# Substitutions in a minibinder against a bacterial VOC family protein

The starting design is a 93-residue minibinder that lays two helices against a bacterial VOC family protein, whose sequence here may be a single domain.

Target: MRFEHIALNVAEPQAMAAWYVQHLGLRVRMAMDQPPYGHFLVDDGGIMMLELYYNPNAPCPDPGARHHSELHLALHSSDAVADTQRLCAAGASHVEWVHPDDGSCISMLRDPWGLAWQLCQRAQPWENSPAQ

Starting design: GLTPAEDARYRKMSRVYRRYIRDALAAASASSDPEEQELALSFAQIFAQAFLRSIQRYAAASGSDEAARLARRVQRVLRRINRRLRRVRRLLQ

Structure prediction before any mutation:
């Protein structure tokens, strides 16, 4: 079994997808221009997808109302400080820095819609991670 | 009613949407390239639609007449964006 996607019911799948494409470097694999506005976004690895959609028949709580440790997504970053500065200039908010003893630099952010993201600059990348 | 946190988030998101719409429209107006204009206007359209929905949800939850008036202004902005976008797309055919 392999992860195929993570799906989120979000208030603005089109605007969120556009922001992620522009600022996180994700690419649209597939998008619907009608309800539920399903958008499948891929990273540089091209395997695991983030799905965004709006289903009005299901709860769509404000992500910013939850503590960031309840749910977050994480991306590799080759320079977490520079990426944090760039993303905050684009409308994100910085939450905290995490500095594990192994020398990694991890940034916790919220995007403009309040969804929690980590930027992970690992001192020792995971074995199956893309080369930095 | 909205909680103070929900109200603060609405106000933050309104600033974000206004900034992206304003910057996208400025980019469209500064470009003489129809392809660049189409891209910028498409971005403005997406964010104006999101802004309009955000305002309409806020107006419904709060009963705010100010938000209802703002929604009508954003609808007019969105209609202008749509007209400009149709014009540019015809040039690209």

All structures and binding outcomes here are computed, and none is a measurement.

On binder helix 1, M13, V16 and Y17 cover target P112 and W113, while R9 pairs with target D62 and Y20 reaches target W19, H23 and A90. On helix 2, F43, I46 and F47 lie along the target helix bearing Q14, A15 and Q22, while R53 and R57 form salt bridges to target E12. Each candidate modifies the best design so far, and every substitution is in the binder.

## Around target P112, W113 and A15

The first candidate combines M13R and A24N. M13 rests on target P112 and W113, and A24 has no stable partner. Owing to the pair, the modelled complex strengthens greatly, and both are carried forward. R13 keeps the packing and adds a hydrogen bond to the target P112 backbone, while N24 makes no lasting contact. Arginine plausibly suits this spot by offering a long carbon stem with a polar tip, though neither substitution is tested alone.

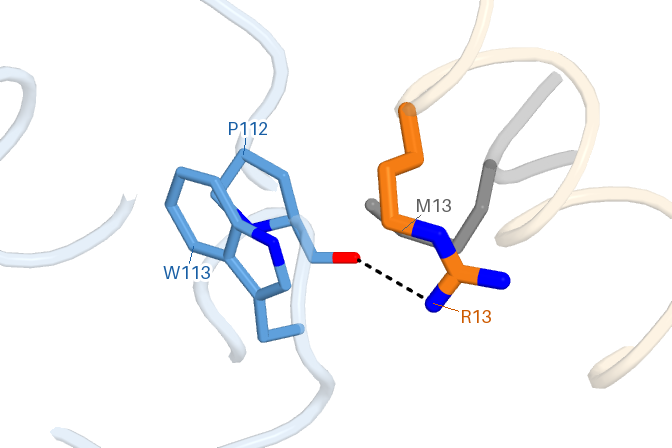
M13R beside target P112 and W113, with the old side chain gray, the new one orange and target residues blue. These views use one predicted model apiece and draw its polar contacts as dashes; the text goes by what most predictions agree on, which may be fewer bonds.

F47Y adds a hydroxyl to a ring that lies on target A15 and A18. This variant is predicted to bind less tightly than the best design so far and is set aside. Y47 hydrogen-bonds to target Q22 and the W19 backbone, but the binder shifts, suggesting that accommodating the hydroxyl here costs more than those bonds return.

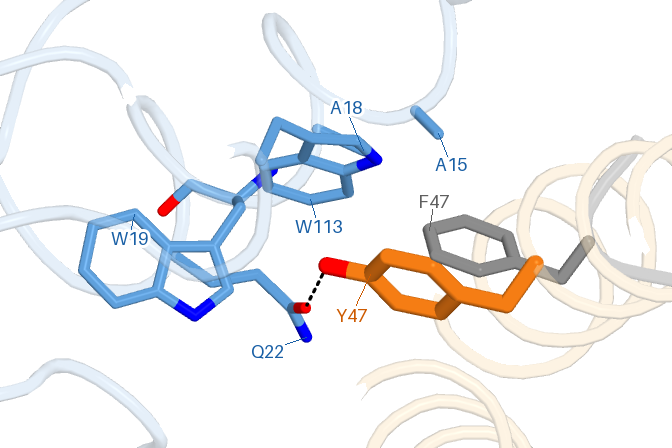
F47Y among target A15, A18, W19 and Q22.

R13W and Y17L replace two residues that press on target W113, with R13 hydrogen-bonding to the target P112 backbone and Y17 to W113 itself. When they are introduced, the predicted complex is far weaker, and neither is kept. No reliable placement emerges, so the loss of those bonds is only a possible cause.

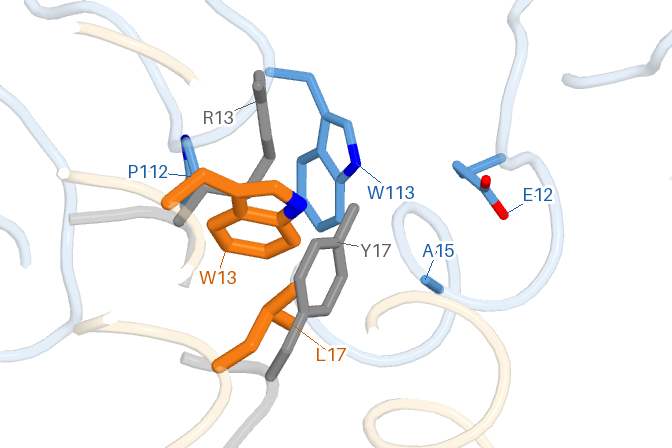
R13W and Y17L with target E12, A15, P112 and W113.

## From the target S93 edge to the A18 helix

K12R replaces a lysine that hydrogen-bonds to target S93 and the A92 backbone. For this variant, the computed strength of binding grows, and R12 is carried forward. It lies against target S93 without those bonds, so the contacts do not explain the gain.

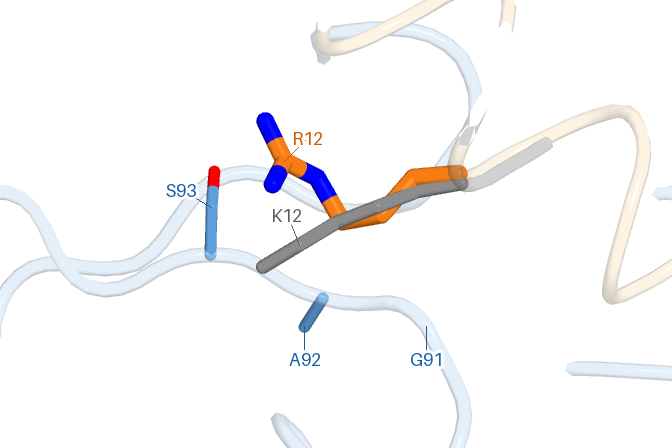
K12R beside target G91, A92 and S93.

V16E and R57P change a valine resting on target P112 and an arginine currently without a steady partner. Given both, the variant is expected to fall far short of the best design so far and is dropped. The binder shifts, E16 only grazes target G91, and P57 stays unengaged. A carboxylate probably suits the nonpolar proline surface poorly, and P57 may also distort helix 2.

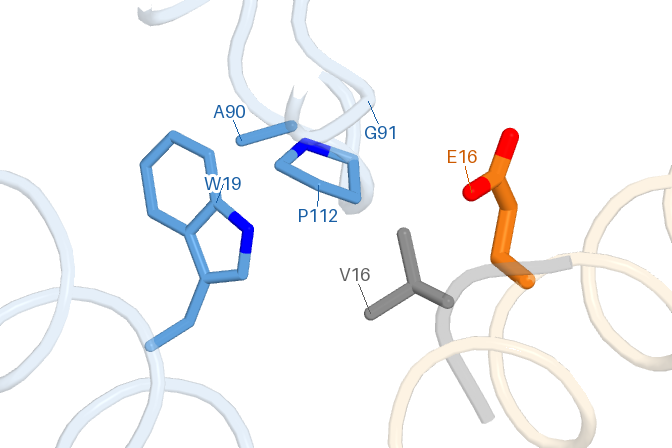
V16E near target W19, G91 and P112.

F43W and A50K enlarge a ring that brushes target A18 and an alanine that sits against target E12. Predicted binding goes down sharply, and the pair is discarded. The binder cannot be placed with confidence. Crowding at either site could be responsible.

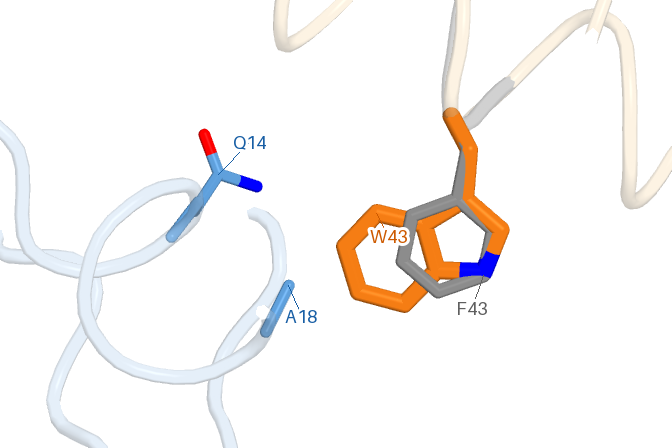
F43W near target Q14 and A18, with the variant laid onto the earlier design's pose.

## Target W19 and its surroundings

Y20E and F47I remove two rings, with Y20 now hydrogen-bonded to target Q22 and F47 covering target A15 and A18. Owing to these substitutions, the modelled complex weakens greatly, and neither stays. E20 meets target W19 and hydrogen-bonds to target H23, while I47 retains only target A15. Charge beside an indole and reduced coverage of the helix are both plausible costs.

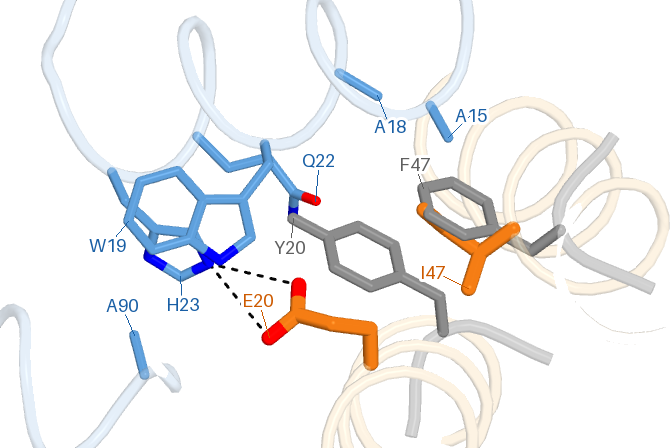
Y20E and F47I among target A15, A18, W19, Q22 and H23.

R12M and I46L alter residues touching target S93 and Q14, respectively. The variant is predicted to bind less tightly than the best design so far and is not kept. M12 moves to target G91, and L46 remains on target Q14. Losing a positive charge may matter, but the contacts leave the cause open.

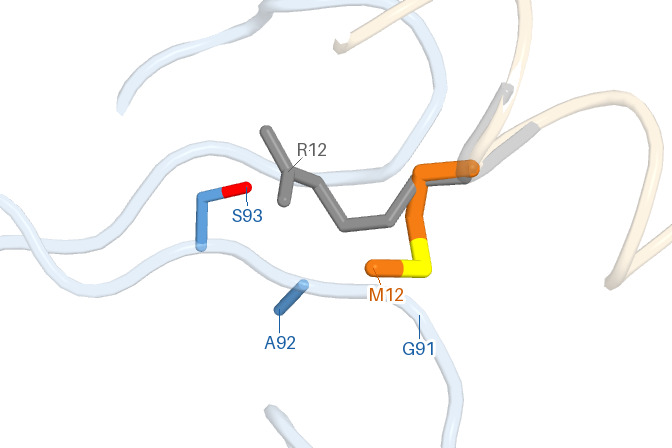
R12M beside target G91, A92 and S93.

Y20L and F47Y change the tyrosine bonded to target Q22 and the phenylalanine on target A15 and A18. When both are introduced, the predicted complex is tighter, and both are carried forward. L20 nestles against target W19. Y47 lies on target A18 and W19, hydrogen-bonding to target Q22 and the W19 backbone, and binder R13 gains a salt bridge to target D62.

F47Y is unfavorable in the earlier design carrying Y20, so the two positions appear coupled. The smaller leucine may leave room for Y47 to reach its polar partners.

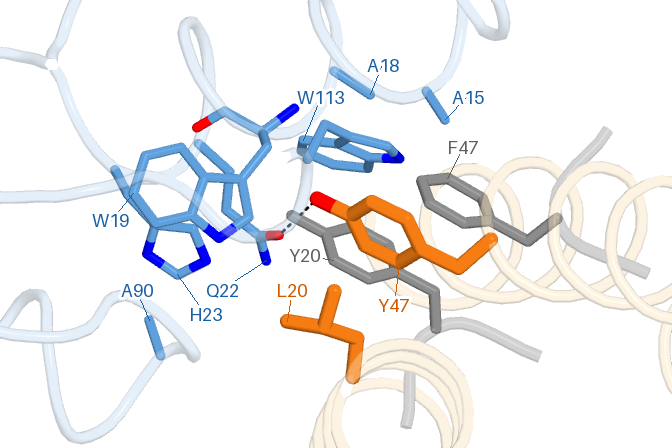
Y20L and F47Y among target A18, W19, Q22 and H23.

L20V and Y47V shorten both of the side chains that now meet target W19. For this variant, the computed strength of binding shrinks greatly, so L20 and Y47 remain. There is no trustworthy pose to inspect, but valine probably lacks the reach for these sites and has no hydroxyl to offer.

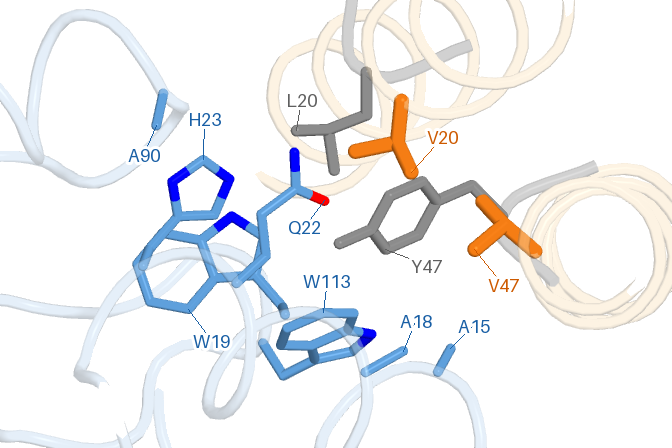
L20V and Y47V with target A18, W19, Q22 and H23.

R19V and A50N replace an arginine bonded to the backbone of target C88 and A89 and the alanine against target E12. Given the pair, the variant is expected to bind less well than the best design so far and is set aside. V19 loses touch with the target, and N50 meets target A15. The missing backbone bonds may be the cost, although binder R13 also trades its salt bridge with target D62 for one with target E12.

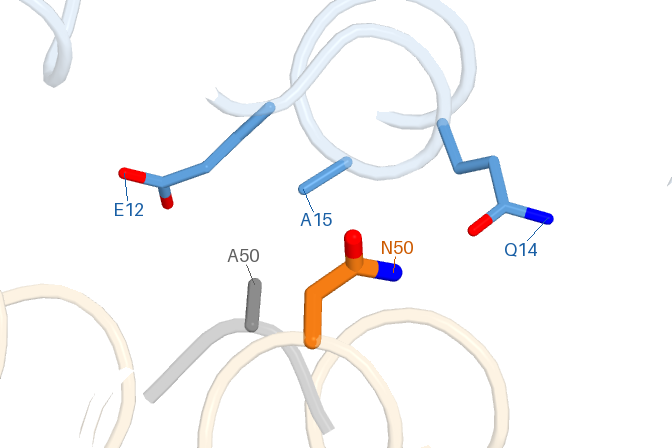
A50N near target E12, Q14 and A15.

L20R puts a charged side chain where leucine touches target W19. Predicted binding goes down steeply, and leucine stays. R20 hydrogen-bonds to target H23 and touches target A90 but leaves the tryptophan, while binder R13 loses its salt bridge. This single substitution suggests that a new polar bond cannot replace compact, nonpolar packing here.

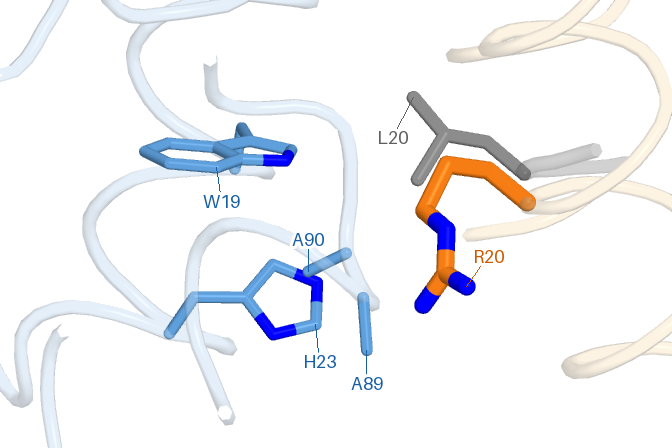
L20R among target W19, H23, A89 and A90.

R12Y and L20F introduce rings where arginine skims target G91, A92 and S93 and leucine meets target W19. Owing to the pair, the modelled complex weakens, and neither is retained. Y12 makes only glancing contact. F20 reaches target W19 and P112, while binder V16 loses its hold on that proline, so the larger ring may be displacing a useful neighbor.

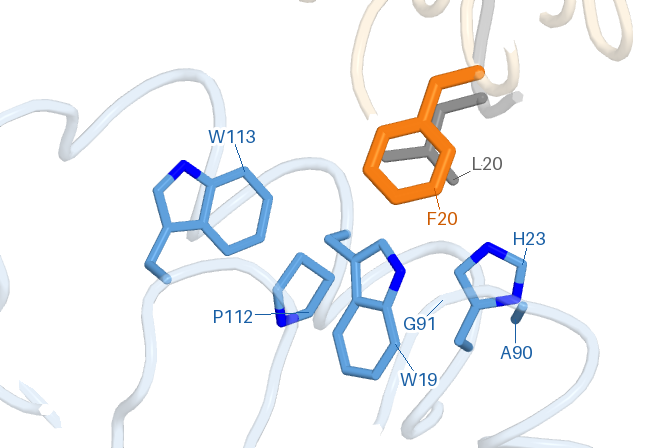
L20F among target W19, H23, P112 and W113.

## Along the target Q14 to Q22 helix and across to S93

I46H and R57E change an isoleucine spanning target Q14, A15 and A18 and an arginine now paired with target E12. This variant is predicted to bind less tightly than the best design so far and is dropped. H46 keeps only target A18, and E57 has no partner. Thinner packing and the lost salt bridge could each contribute.

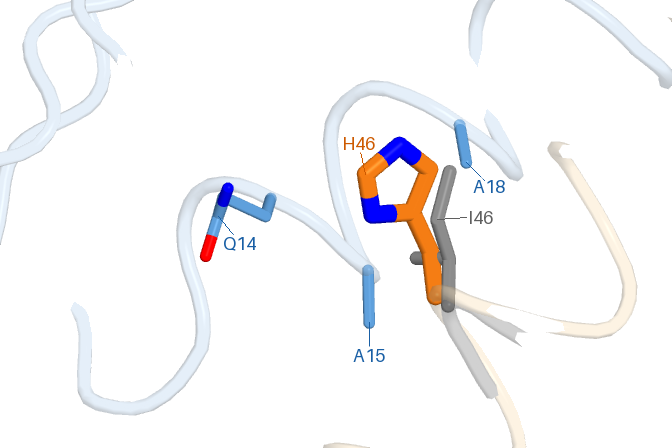
I46H against target Q14, A15 and A18.

I46V trims one carbon from the same side chain on target Q14, A15 and A18. When it is introduced, the predicted complex is about as tight as before, and I46 stays. Valine touches the same residues, so the extra carbon appears dispensable.

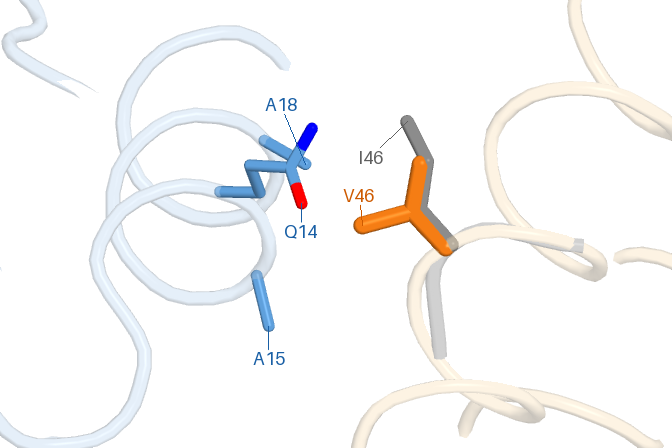
I46V against target Q14, A15 and A18.

V16F and Y17V alter the valine on target G91 and P112 and the tyrosine that both touches and hydrogen-bonds to target W113. For this variant, the computed strength of binding shrinks, and the pair is set aside. F16 spreads onto target W19 and W113, but V17 disengages and binder R13 loses its bond to the target P112 backbone. The broader packing apparently does not make up for those losses.

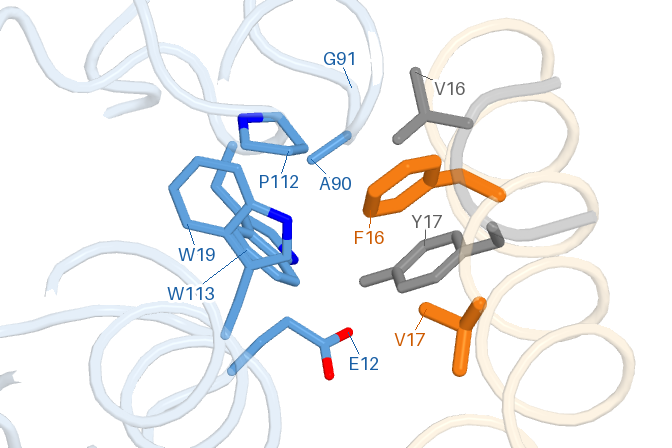
V16F and Y17V with target W19, G91, P112 and W113.

N24T and Y47V replace two residues that now hydrogen-bond to target Q22, with Y47 also engaging target A18 and W19. Given both, the variant is expected to fall far short of the best design so far and is discarded. Neither new residue holds a contact, and the binder shifts. This fits an anchoring role for Y47, though N24T may share the cost.

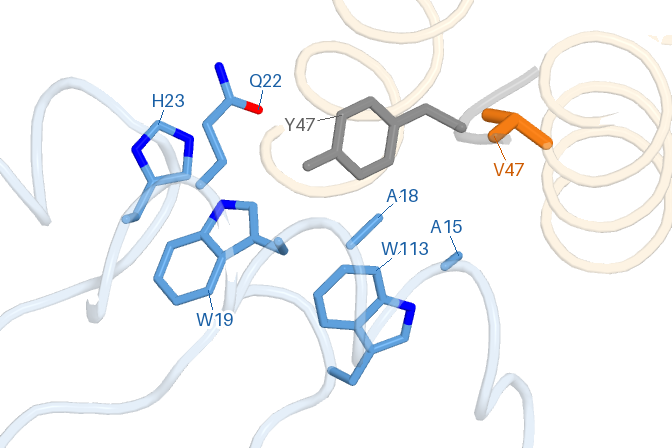
Y47V among target A15, A18, W19 and Q22.

F43Y and A50G modify the ring on target A18 and Q22 and the alanine on target E12. Predicted binding stays roughly level, and the best design so far is unchanged. Y43 keeps the same partners, while G50 just brushes target E12. The added hydroxyl and missing methyl seem tolerated, unless their effects cancel.

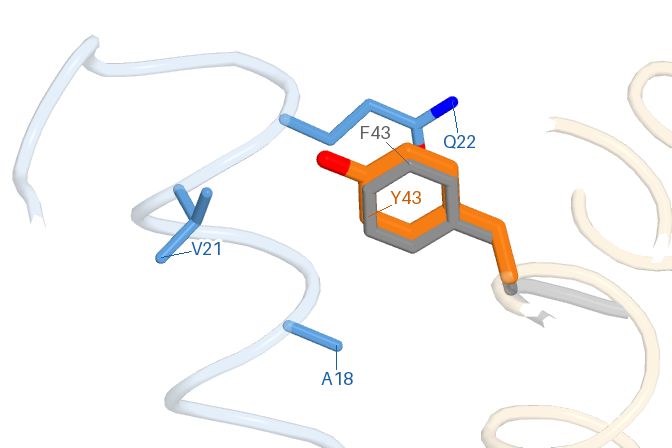
F43Y beside target A18, V21 and Q22.

R12K restores lysine where arginine lightly touches target G91, A92 and S93. With this substitution, the modelled complex holds about as well as before, and R12 stays. K12 hydrogen-bonds to target S93 again. The earlier advantage of arginine therefore seems to depend on the rest of the interface.

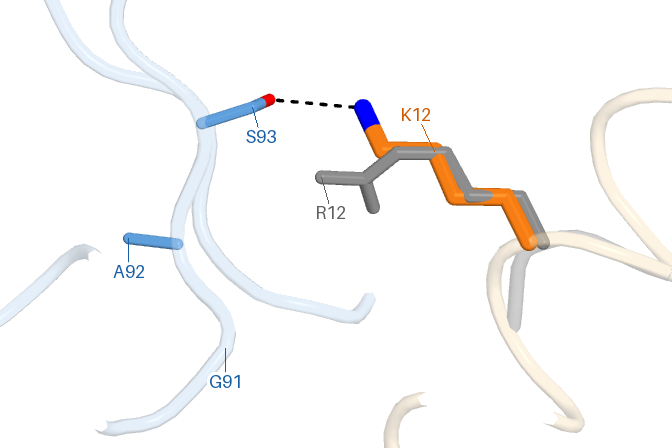
R12K beside target G91, A92 and S93.

## The whole interface

The best design overall carries K12R, M13R, Y20L, A24N and F47Y. It is predicted to bind far better than the starting design, and its interface is modelled with confidence.

Final design: GLTPAEDARYRRRSRVYRRLIRDNLAAASASSDPEEQELALSFAQIYAQAFLRSIQRYAAASGSDEAARLARRVQRVLRRINRRLRRVRRLLQ

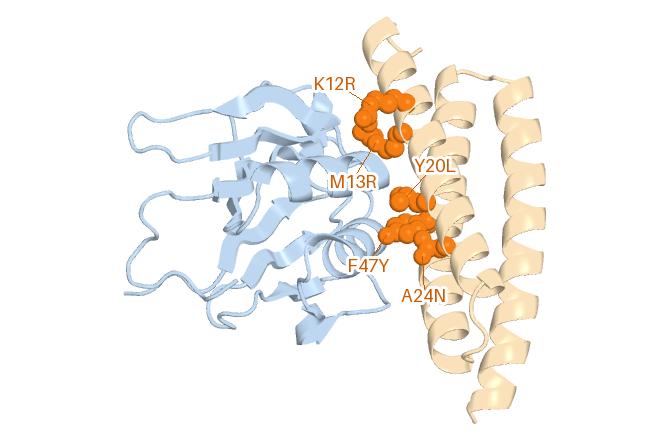
The final complex, with the target pale blue, the binder pale orange and side chains that differ from the start as orange spheres.

The predictions favor a matched pair around target W19: a medium-sized nonpolar leucine at binder position 20, and a tyrosine at 47 that packs against the target helix and hydrogen-bonds to it. Around target P112 and W113, they favor arginine at 13, compact valine at 16 and tyrosine at 17, again joining close packing with hydrogen bonds.

On helix 2, the predictions accept phenylalanine or tyrosine at 43, isoleucine or valine at 46, and a small residue at 50. At the rim they favor positive side chains, with R9 and R13 facing target D62, R53 and R57 facing target E12, and R19 reaching the target backbone at C88 and A89. Position 12 takes arginine or lysine in the final setting.

The predictions argue against charge at 20, short branched residues at 47, and tyrosines at both positions together. Candidates with glutamate or phenylalanine at 16, an aliphatic residue at 17, extra bulk at 50, or proline or glutamate at 57 also fare worse, though those warnings, like the one on short residues at 47, rest on paired substitutions.